Biochemist: The target is an ENT domain-containing protein: MLLDMSRDDCKRVLRRLELEGYSAVLSAFRAQGDLTKEKKKILQDLQNILSISTERHRAEVRRAVNDEKFATIAHNISGANTTSEWLIEGRRLIPLMPRLVPQTAFTDAANRVANAQAEKNAMLPAPKNTAGRDGK

The starting nanobody, numbered sequentially along its chain, is: QVKLQESGGGLVQPGESLTLSCAVSVRDVFIDTMGWYRQAPGKQREMVASIFYSGYTEYLDSVKGRFTVSRDNTKNTVKLQMNSLKPEDTAIYYCNATEEGRKSTSDYWGQGTQVTVSS

This is the structural model for those sequences.
Amino acid sequence: MLLDMSRDDCKRVLRRLELEGYSAVLSAFRAQGDLTKEKKKILQDLQNILSISTERHRAEVRRAVNDEKFATIAHNISGANTTSEWLIEGRRLIPLMPRLVPQTAFTDAANRVANAQAEKNAMLPAPKNTAGRDGK
Amino acid sequence: QVKLQESGGGLVQPGESLTLSCAVSVRDVFIDTMGWYRQAPGKQREMVASIFYSGYTEYLDSVKGRFTVSRDNTKNTVKLQMNSLKPEDTAIYYCNATEEGRKSTSDYWGQGTQVTVSS
Repeated sequence: MLLDMSRDDCKRVLRRLELEGYSAVLSAFRAQGDLTKEKKKILQDLQNILSISTERHRAEVRRAVNDEKFATIAHNISGANTTSEWLIEGRRLIPLMPRLVPQTAFTDAANRVANAQAEKNAMLPAPKNTAGRDGK
Repeated sequence: QVKLQESGGGLVQPGESLTLSCAVSVRDVFIDTMGWYRQAPGKQREMVASIFYSGYTEYLDSVKGRFTVSRDNTKNTVKLQMNSLKPEDTAIYYCNATEEGRKSTSDYWGQGTQVTVSS
């Protein structure tokens, strides 16, 4: 028996399901431990099948890496050092601050402040950005 | 079509609080991410706070601990609670909604609401 749903409602619900399904798989892989080649390949295939943008994928990685529960599970199941490949994978696509030709102590101080903020904001070092958060 | 309308801006003194609200009117798209951006005179627009449909949040470092973003998925509203406001928070604040579509990501913007922090 089919429900009385419009085509637009179906499209909206389907897209939600696709995005939620991707998030769930990514969370499970994070909770298992560090990212492996095999898990990365599966995630790439899912991105293609579910039409997940690279920006959305990277944001999902940051969400999962920053989740304290998943980090706890990964540590207790797989041991220490479960984040290094995930941190690389979750880097923002917008370039870090331009590499500056060091010319003054002021330039060096500004770079240190920006790098410290980037490390606090994400599992990957990233500067503040002006292009909206990951252009979702 | 997606329409966004901000409210709650104003003039306050340092240390005071404001709550920004944004009503998002949608009919035919799934809005995955909502958030707040700001633009001060002479500066580029920057992300202040972002919140997924799931409730996951990200914040600009300089506002973390002072600002809290929240959303109501039933009403399609997003709010920004701004505490301990500082003069450097003075800016036009824009509501943003993002659709992660199959072919492209689309951003929708409100008109902005002014927040001014001065003694």

All structures and binding outcomes here are computed predictions, not assay measurements.

How does F52G+T105I compare with the starting design?

Structural biologist: It probably underperforms badly. Binder Phe52 in CDR2 rests against target Ala59, while Thr105 in CDR3 grazes target Ser53. The mutant has no reliable placement. Losing the aromatic ring is a plausible cause, though neither mutation is isolated.

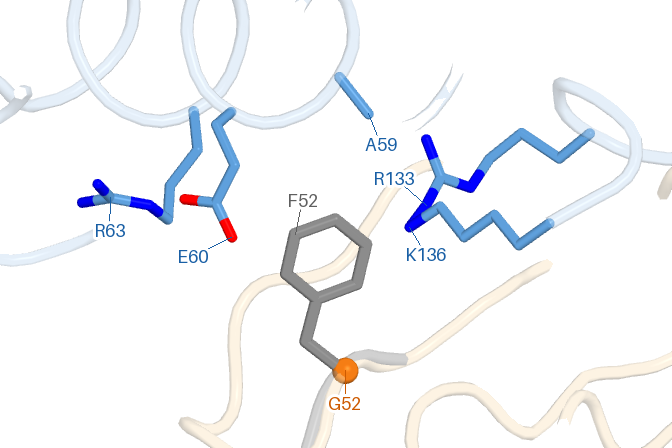
F52G near target Ala59, Glu60 and Arg63, with the old side chain gray, the new orange and target residues blue. In every panel, a dashed line is a polar contact in that particular model; only those that persist from model to model count as bonds in the text.

Biochemist: Is binding gained or reduced with Y56L+E58D?

Structural biologist: Sharply reduced, in the prediction. Binder Tyr56 lies against target Arg63 and hydrogen-bonds to Asn66, and binder Glu58 forms salt bridges with target Arg62 and Arg92. No clear pose emerges. Leucine lacks the ring and hydroxyl, and aspartate may fall short despite keeping the charge.

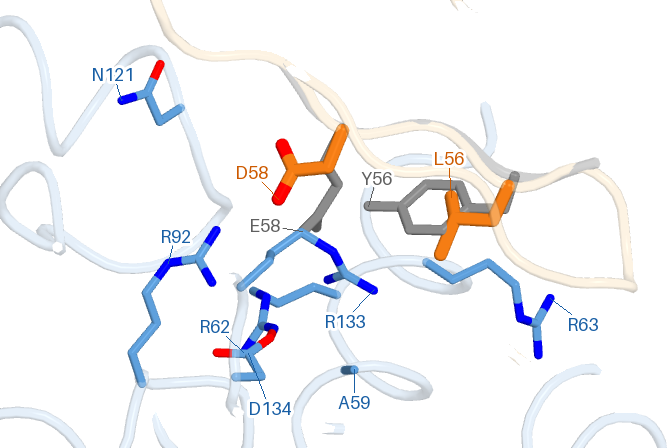
Y56L+E58D near target Arg62, Arg63 and Arg92.

Biochemist: Does Y56N+E58Y enhance binding?

Structural biologist: No, predicted binding is greatly diminished, and the pose is uncertain. The same positions lose a ring and a negative charge, both of which presumably suit the target's arginines.

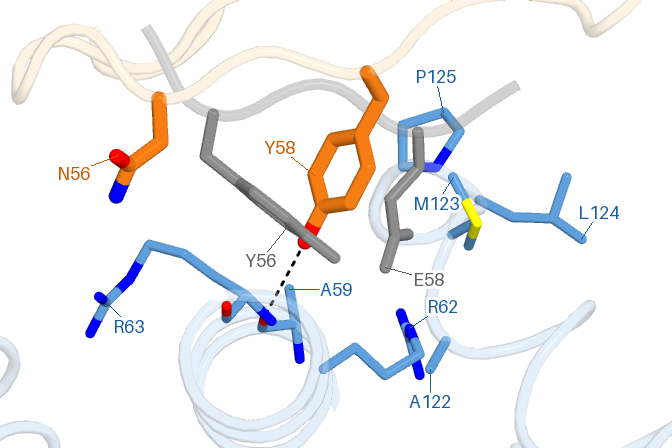
Y56N+E58Y near target Ala59, Arg62 and Arg63.

Biochemist: Suppose Y53R+G101R is introduced. What happens?

Structural biologist: Binding is expected to weaken. Binder Tyr53 leans on and hydrogen-bonds to target Arg16, and the binder's Gly101 backbone bonds to target Arg15. The new contacts are unclear, but added arginines may be repelled by this basic helix.

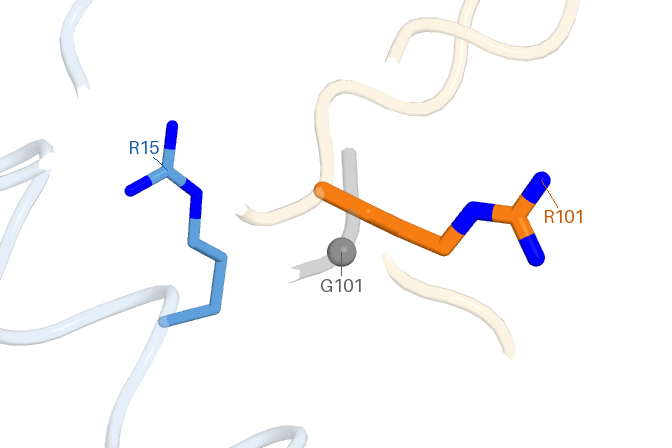
G101R near target Arg15.

Biochemist: Would binding suffer with V29I+S50W+E58A?

Structural biologist: No, it is predicted to hold steady, in a different pose. Binder position 29 skims target Arg12 either way. Alanine forfeits the Glu58 salt bridges, while binder Trp50 meets target Arg63, where serine had no lasting contact. That gain may offset the loss. The starting design remains the current lead.

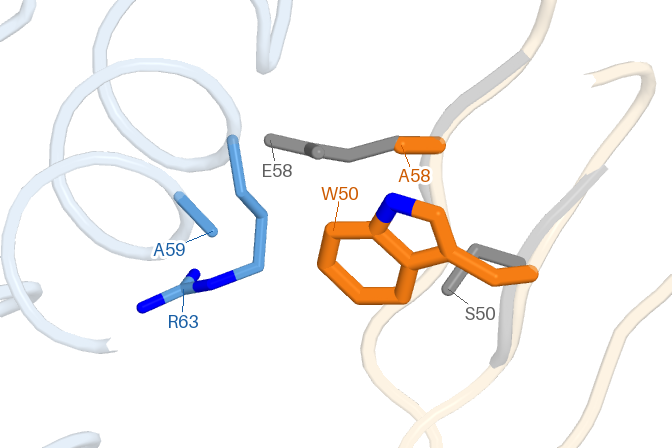
S50W+E58A near target Ala59 and Arg63.

Biochemist: How does Y53E+E58H compare with the current lead?

Structural biologist: It probably does far worse, with no dependable pose. Glutamate might seem a good replacement for tyrosine beside target Arg16, but the ring goes, and mostly neutral histidine is likely a poor partner for target Arg62 and Arg92.

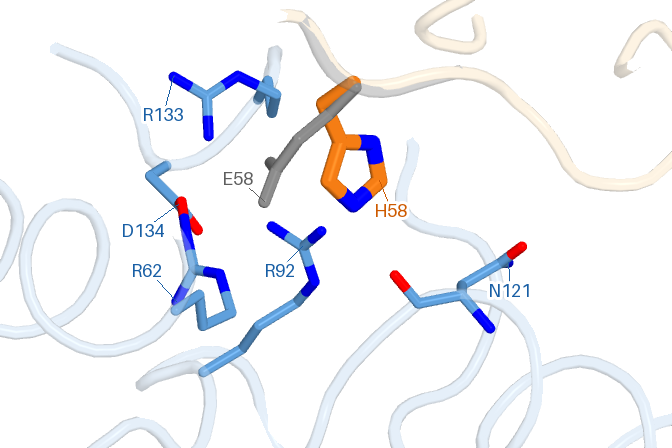
E58H near target Arg62 and Arg92.

Biochemist: Is binding gained or reduced with Y53S+T98R?

Structural biologist: Neither; predicted binding is about unchanged. In a different pose, binder Ser53 loses tyrosine's hold on target Arg16, while the previously idle binder position 98 gains a salt bridge to target Glu55. These may cancel out, and neither mutation is kept.

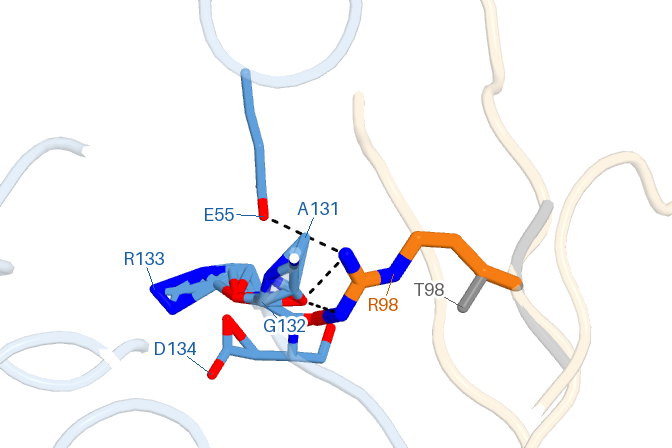
T98R near target Glu55.

Biochemist: Is binding enhanced by F52W+Y56F?

Structural biologist: No, it is essentially unaltered in the model. Binder Trp52 spreads beyond target Ala59 to Arg56, Glu60 and Arg63. Binder Phe56 keeps target Arg63 but, lacking a hydroxyl, loses Asn66. The shifted pose also separates binder Glu58 from target Arg62 and loosens binder Arg102 from target Arg15. The current lead stays.

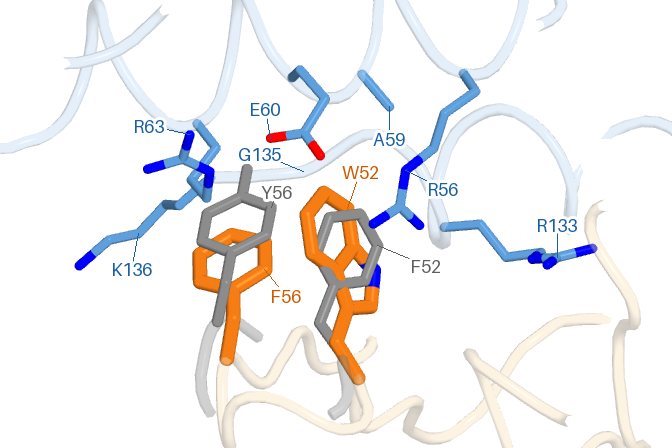
F52W+Y56F near target Arg56, Ala59, Glu60 and Arg63.

Biochemist: What happens if S106E+D107N is introduced?

Structural biologist: Predicted binding improves, and this becomes the current lead. The pose shifts, but neither CDR3 position holds the target steadily before or after, so their contacts don't explain the gain.

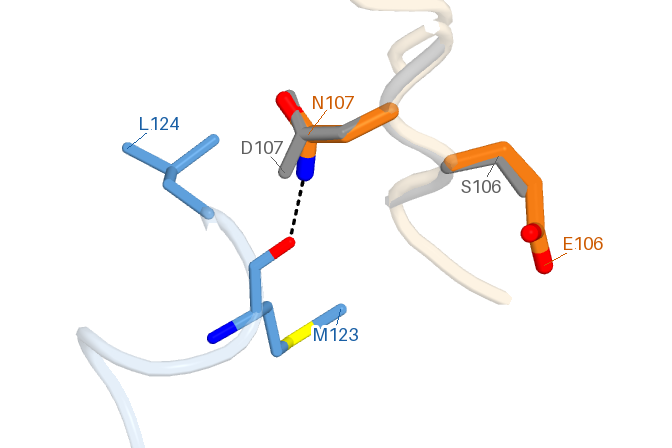
S106E+D107N with target Met123 and Leu124.

Biochemist: If F30N+T105E is added, does binding suffer?

Structural biologist: Yes, it is expected to. Binder Phe30 covers target Arg16 and Leu19; asparagine leaves Leu19 and hydrogen-bonds to the target's Arg12 backbone. Binder Glu105 approaches target Glu55, possibly causing repulsion. As the pose shifts, binder Asp32 gains a salt bridge to target Arg16, but binder Tyr53 loses its hydrogen bond there.

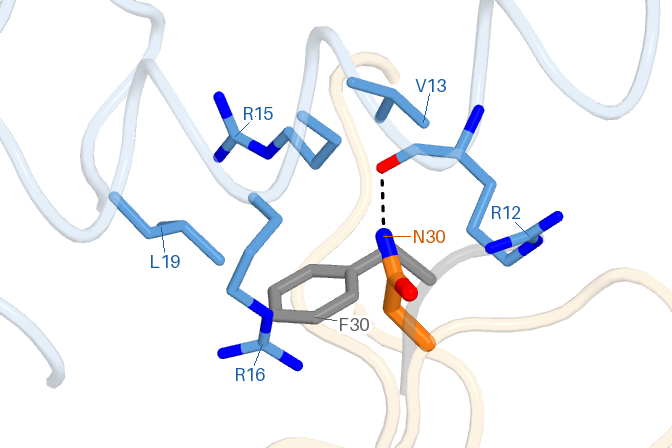
F30N near target Arg12, Arg16 and Leu19.

Biochemist: How does D32W+F52W+Y56L measure up?

Structural biologist: It probably falls far below the current lead, and cannot be placed reliably. Binder Asp32 contacts target Leu19 and pairs with Arg56, while binder Phe52 and Tyr56 both meet target Arg63. F52W is tolerated alongside Y56F, so I suspect the lost charge, the lost tyrosine ring or crowding by the tryptophans.

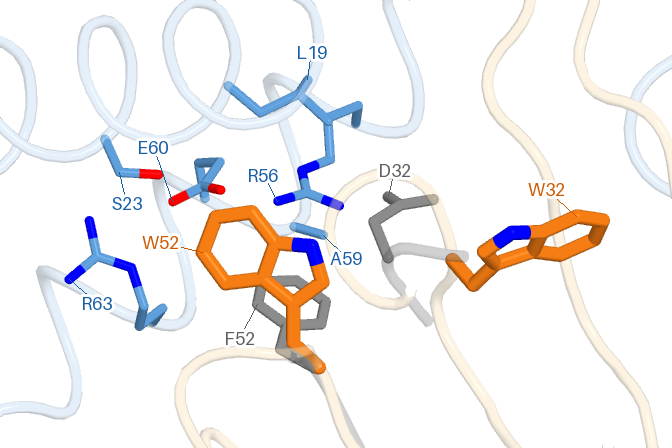
D32W+F52W near target Leu19, Arg56, Ala59 and Arg63.

Biochemist: Does D28N+E58Y+G101W gain or lose binding?

Structural biologist: It loses heavily in the prediction, leaving the pose unresolved. In the current lead, Asp28 touches target Asp8, Glu58 pairs with target Arg62 and Arg92, and Gly101 bonds to target Arg15. Tyrosine cannot replace those salt bridges, and tryptophan may not fit where glycine does.

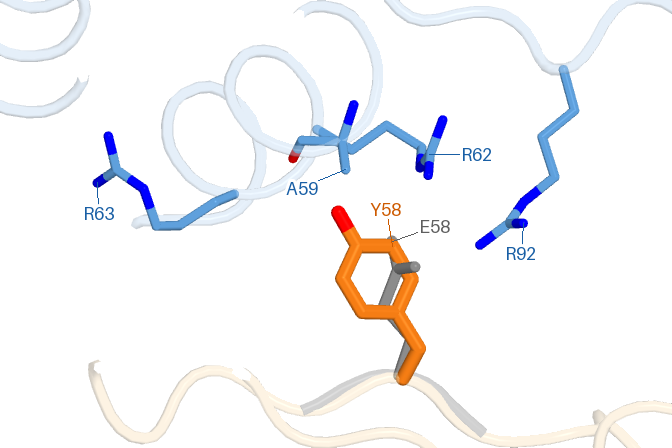
E58Y near target Arg62, Arg63 and Arg92.

Biochemist: Does T33P+T105E enhance binding?

Structural biologist: Yes, modelled binding is enhanced, making this the current lead. Binder Pro33 only brushes target Arg56, as threonine did, and binder Glu105 skims target Ser53 and now Glu55. The gain may come from the shifted pose: binder Arg27 and Asp28 form salt bridges with target Asp8 and Lys11, respectively. Binder Asp32 trades packing for a backbone hydrogen bond to target Arg56, though binder Gly101 releases target Arg15.

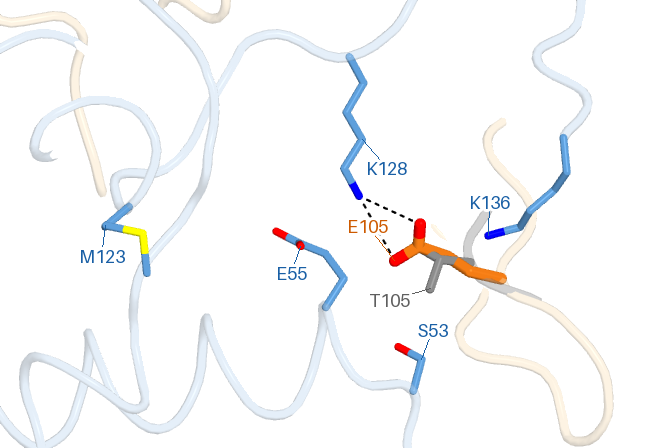
T105E near target Ser53 and Glu55.

Biochemist: Suppose E58I+G101D+N107S is introduced. What follows?

Structural biologist: Binding is predicted to weaken greatly, with no trustworthy pose. Binder Gly101 and Asn107 make only glancing contacts, whereas Glu58 pairs with target Arg62. Losing that salt bridge may matter, as may losing glycine's flexibility.

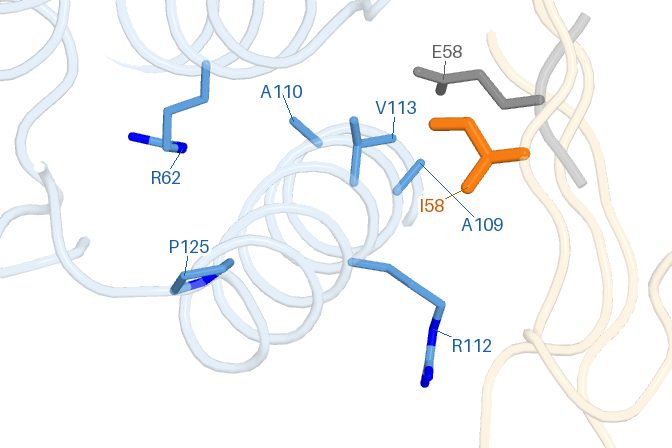
E58I near target Arg62.

Biochemist: Would binding suffer with D28N+P33E+E100W?

Structural biologist: Yes, severely, according to the prediction, and no convincing pose remains. Binder Glu100 hydrogen-bonds to target Arg15 and Ser53 and nestles against Leu19 and Arg56, a site perhaps too tight for tryptophan. Binder Asp28 also loses the charge that pairs with target Lys11, while Pro33 has little contact to lose.

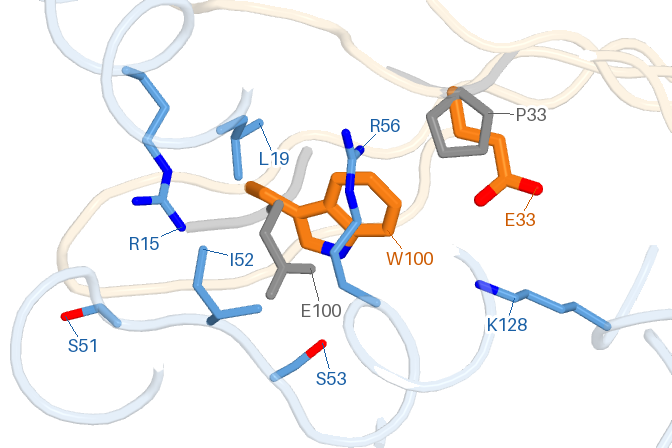
P33E+E100W near target Arg15, Leu19, Ser53 and Arg56.

Biochemist: How does F30Q+P33E+E105Q fare against the current lead?

Structural biologist: It probably underperforms by a wide margin. Binder Phe30 spans target Arg15, Arg16 and Leu19, whereas glutamine keeps only Arg16. Formerly peripheral, binder position 33 now forms a salt bridge with target Arg92, and position 105 rests against target Glu55. These contacts belong to a different pose and apparently don't compensate for leaving the old one.

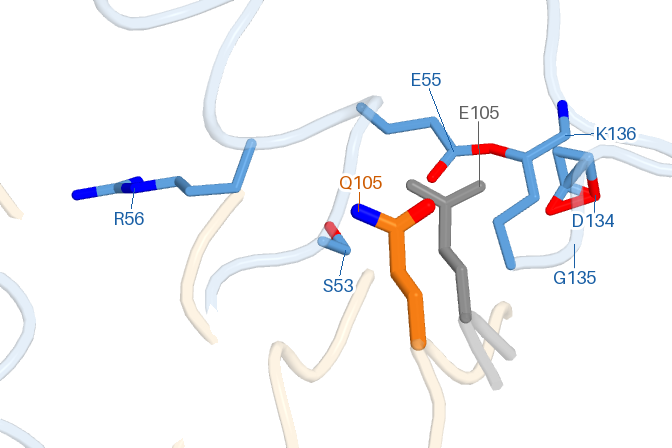
E105Q near target Ser53, Glu55 and Arg56.

Biochemist: Is binding gained or reduced with F30N+T98I+E100Q?

Structural biologist: Gained, as predicted, so this mutant becomes the current lead. Binder Asn30 exchanges phenylalanine's packing for a hydrogen bond to the target's Arg12 backbone. Binder Gln100 bonds to target Arg15 and keeps Leu19 but releases Ser53 and Arg56. Binder position 98 stays unengaged.

With the pose shifted, binder Asp32 pairs with target Arg16, Gly101 regains target Arg15, and Arg102 reaches target Leu14, while binder Arg27 lets go of target Asp8 and Arg12. F30N also appears in a losing mutant, so context probably matters, and no single mutation earns the credit.

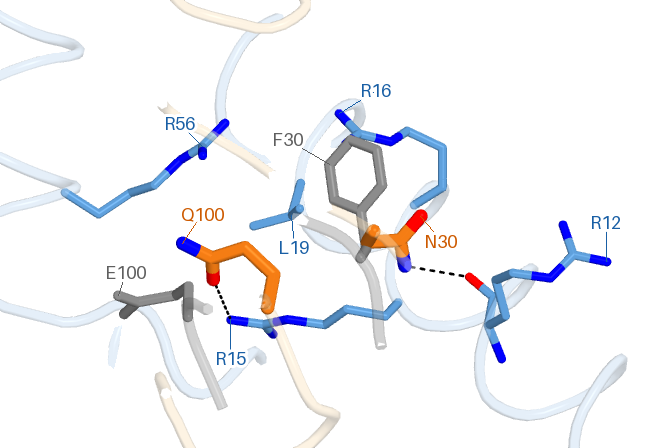
F30N+E100Q near target Arg12, Arg15, Arg16 and Leu19.

Biochemist: Is binding enhanced by Q100D+R102G?

Structural biologist: No, computed binding is much diminished. Binder Arg102 lies along target Lys11, Leu14 and Arg15 and forms a salt bridge with Glu18; glycine offers just a backbone hydrogen bond to target Ser53. Binder Asp100 turns a hydrogen bond with target Arg15 into a salt bridge, but the shift costs binder Asn30, Asp32 and Gly101 their bonds to that helix. Those losses seem to outweigh the new contacts.

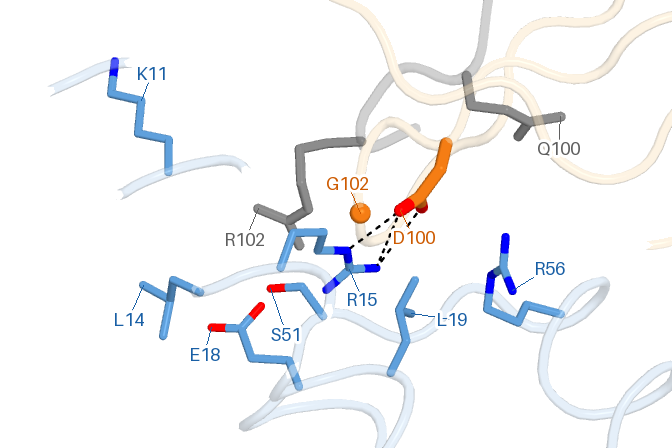
Q100D+R102G near target Lys11, Leu14, Arg15 and Glu18.

Biochemist: Which design is best overall?

Structural biologist: The one carrying F30N+T33P+T98I+E100Q+T105E+S106E+D107N, which has a confidently modelled interface and is predicted to bind far better than the start: QVKLQESGGGLVQPGESLTLSCAVSVRDVNIDPMGWYRQAPGKQREMVASIFYSGYTEYLDSVKGRFTVSRDNTKNTVKLQMNSLKPEDTAIYYCNAIEQGRKSEENYWGQGTQVTVSS

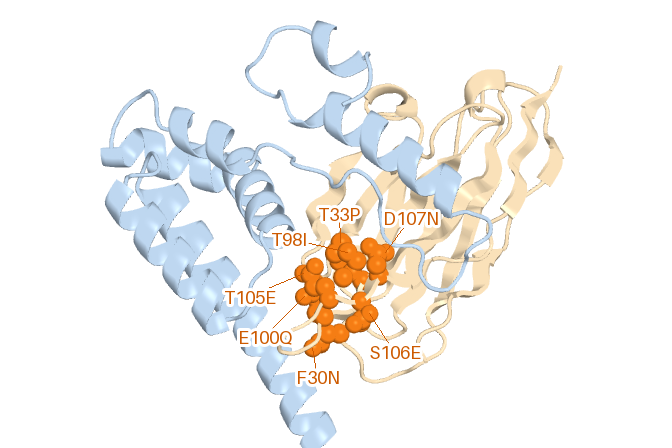
The whole final complex, with the target pale blue, the binder pale orange and side chains that differ from the start as orange spheres.

Biochemist: What does this target want from a binder?

Structural biologist: The predictions favor acids and aromatic rings against its arginine-rich helices. Binder Asp32 pairs with target Arg16 and Arg56, and binder Glu58 with target Arg62 and Arg92. Rings at binder positions 52, 53 and 56 cover target Ala59, Arg16 and Arg63, respectively.

In CDR3, they favor polar Gln100 and small Gly101 bonding to target Arg15, with a long, positive Arg102 reaching target Glu18. Binder Asn30 and Glu105 add hydrogen bonds to target Arg12 and Ser53, and framework Arg45 and Trp109 meet the target loop around Leu100.

They disfavor combinations that strip the side chain from binder position 52 or 102, put bulk at 100 or 101, or remove the ring at 56. Mutants replacing Glu58 fare far worse, except one that also brings in Trp50 and changes pose. Because the mutations come in groups, these preferences are inferences. The predicted gains all keep Asp32, Glu58, Arg102 and the CDR2 rings while adjusting CDR1 or CDR3 around them.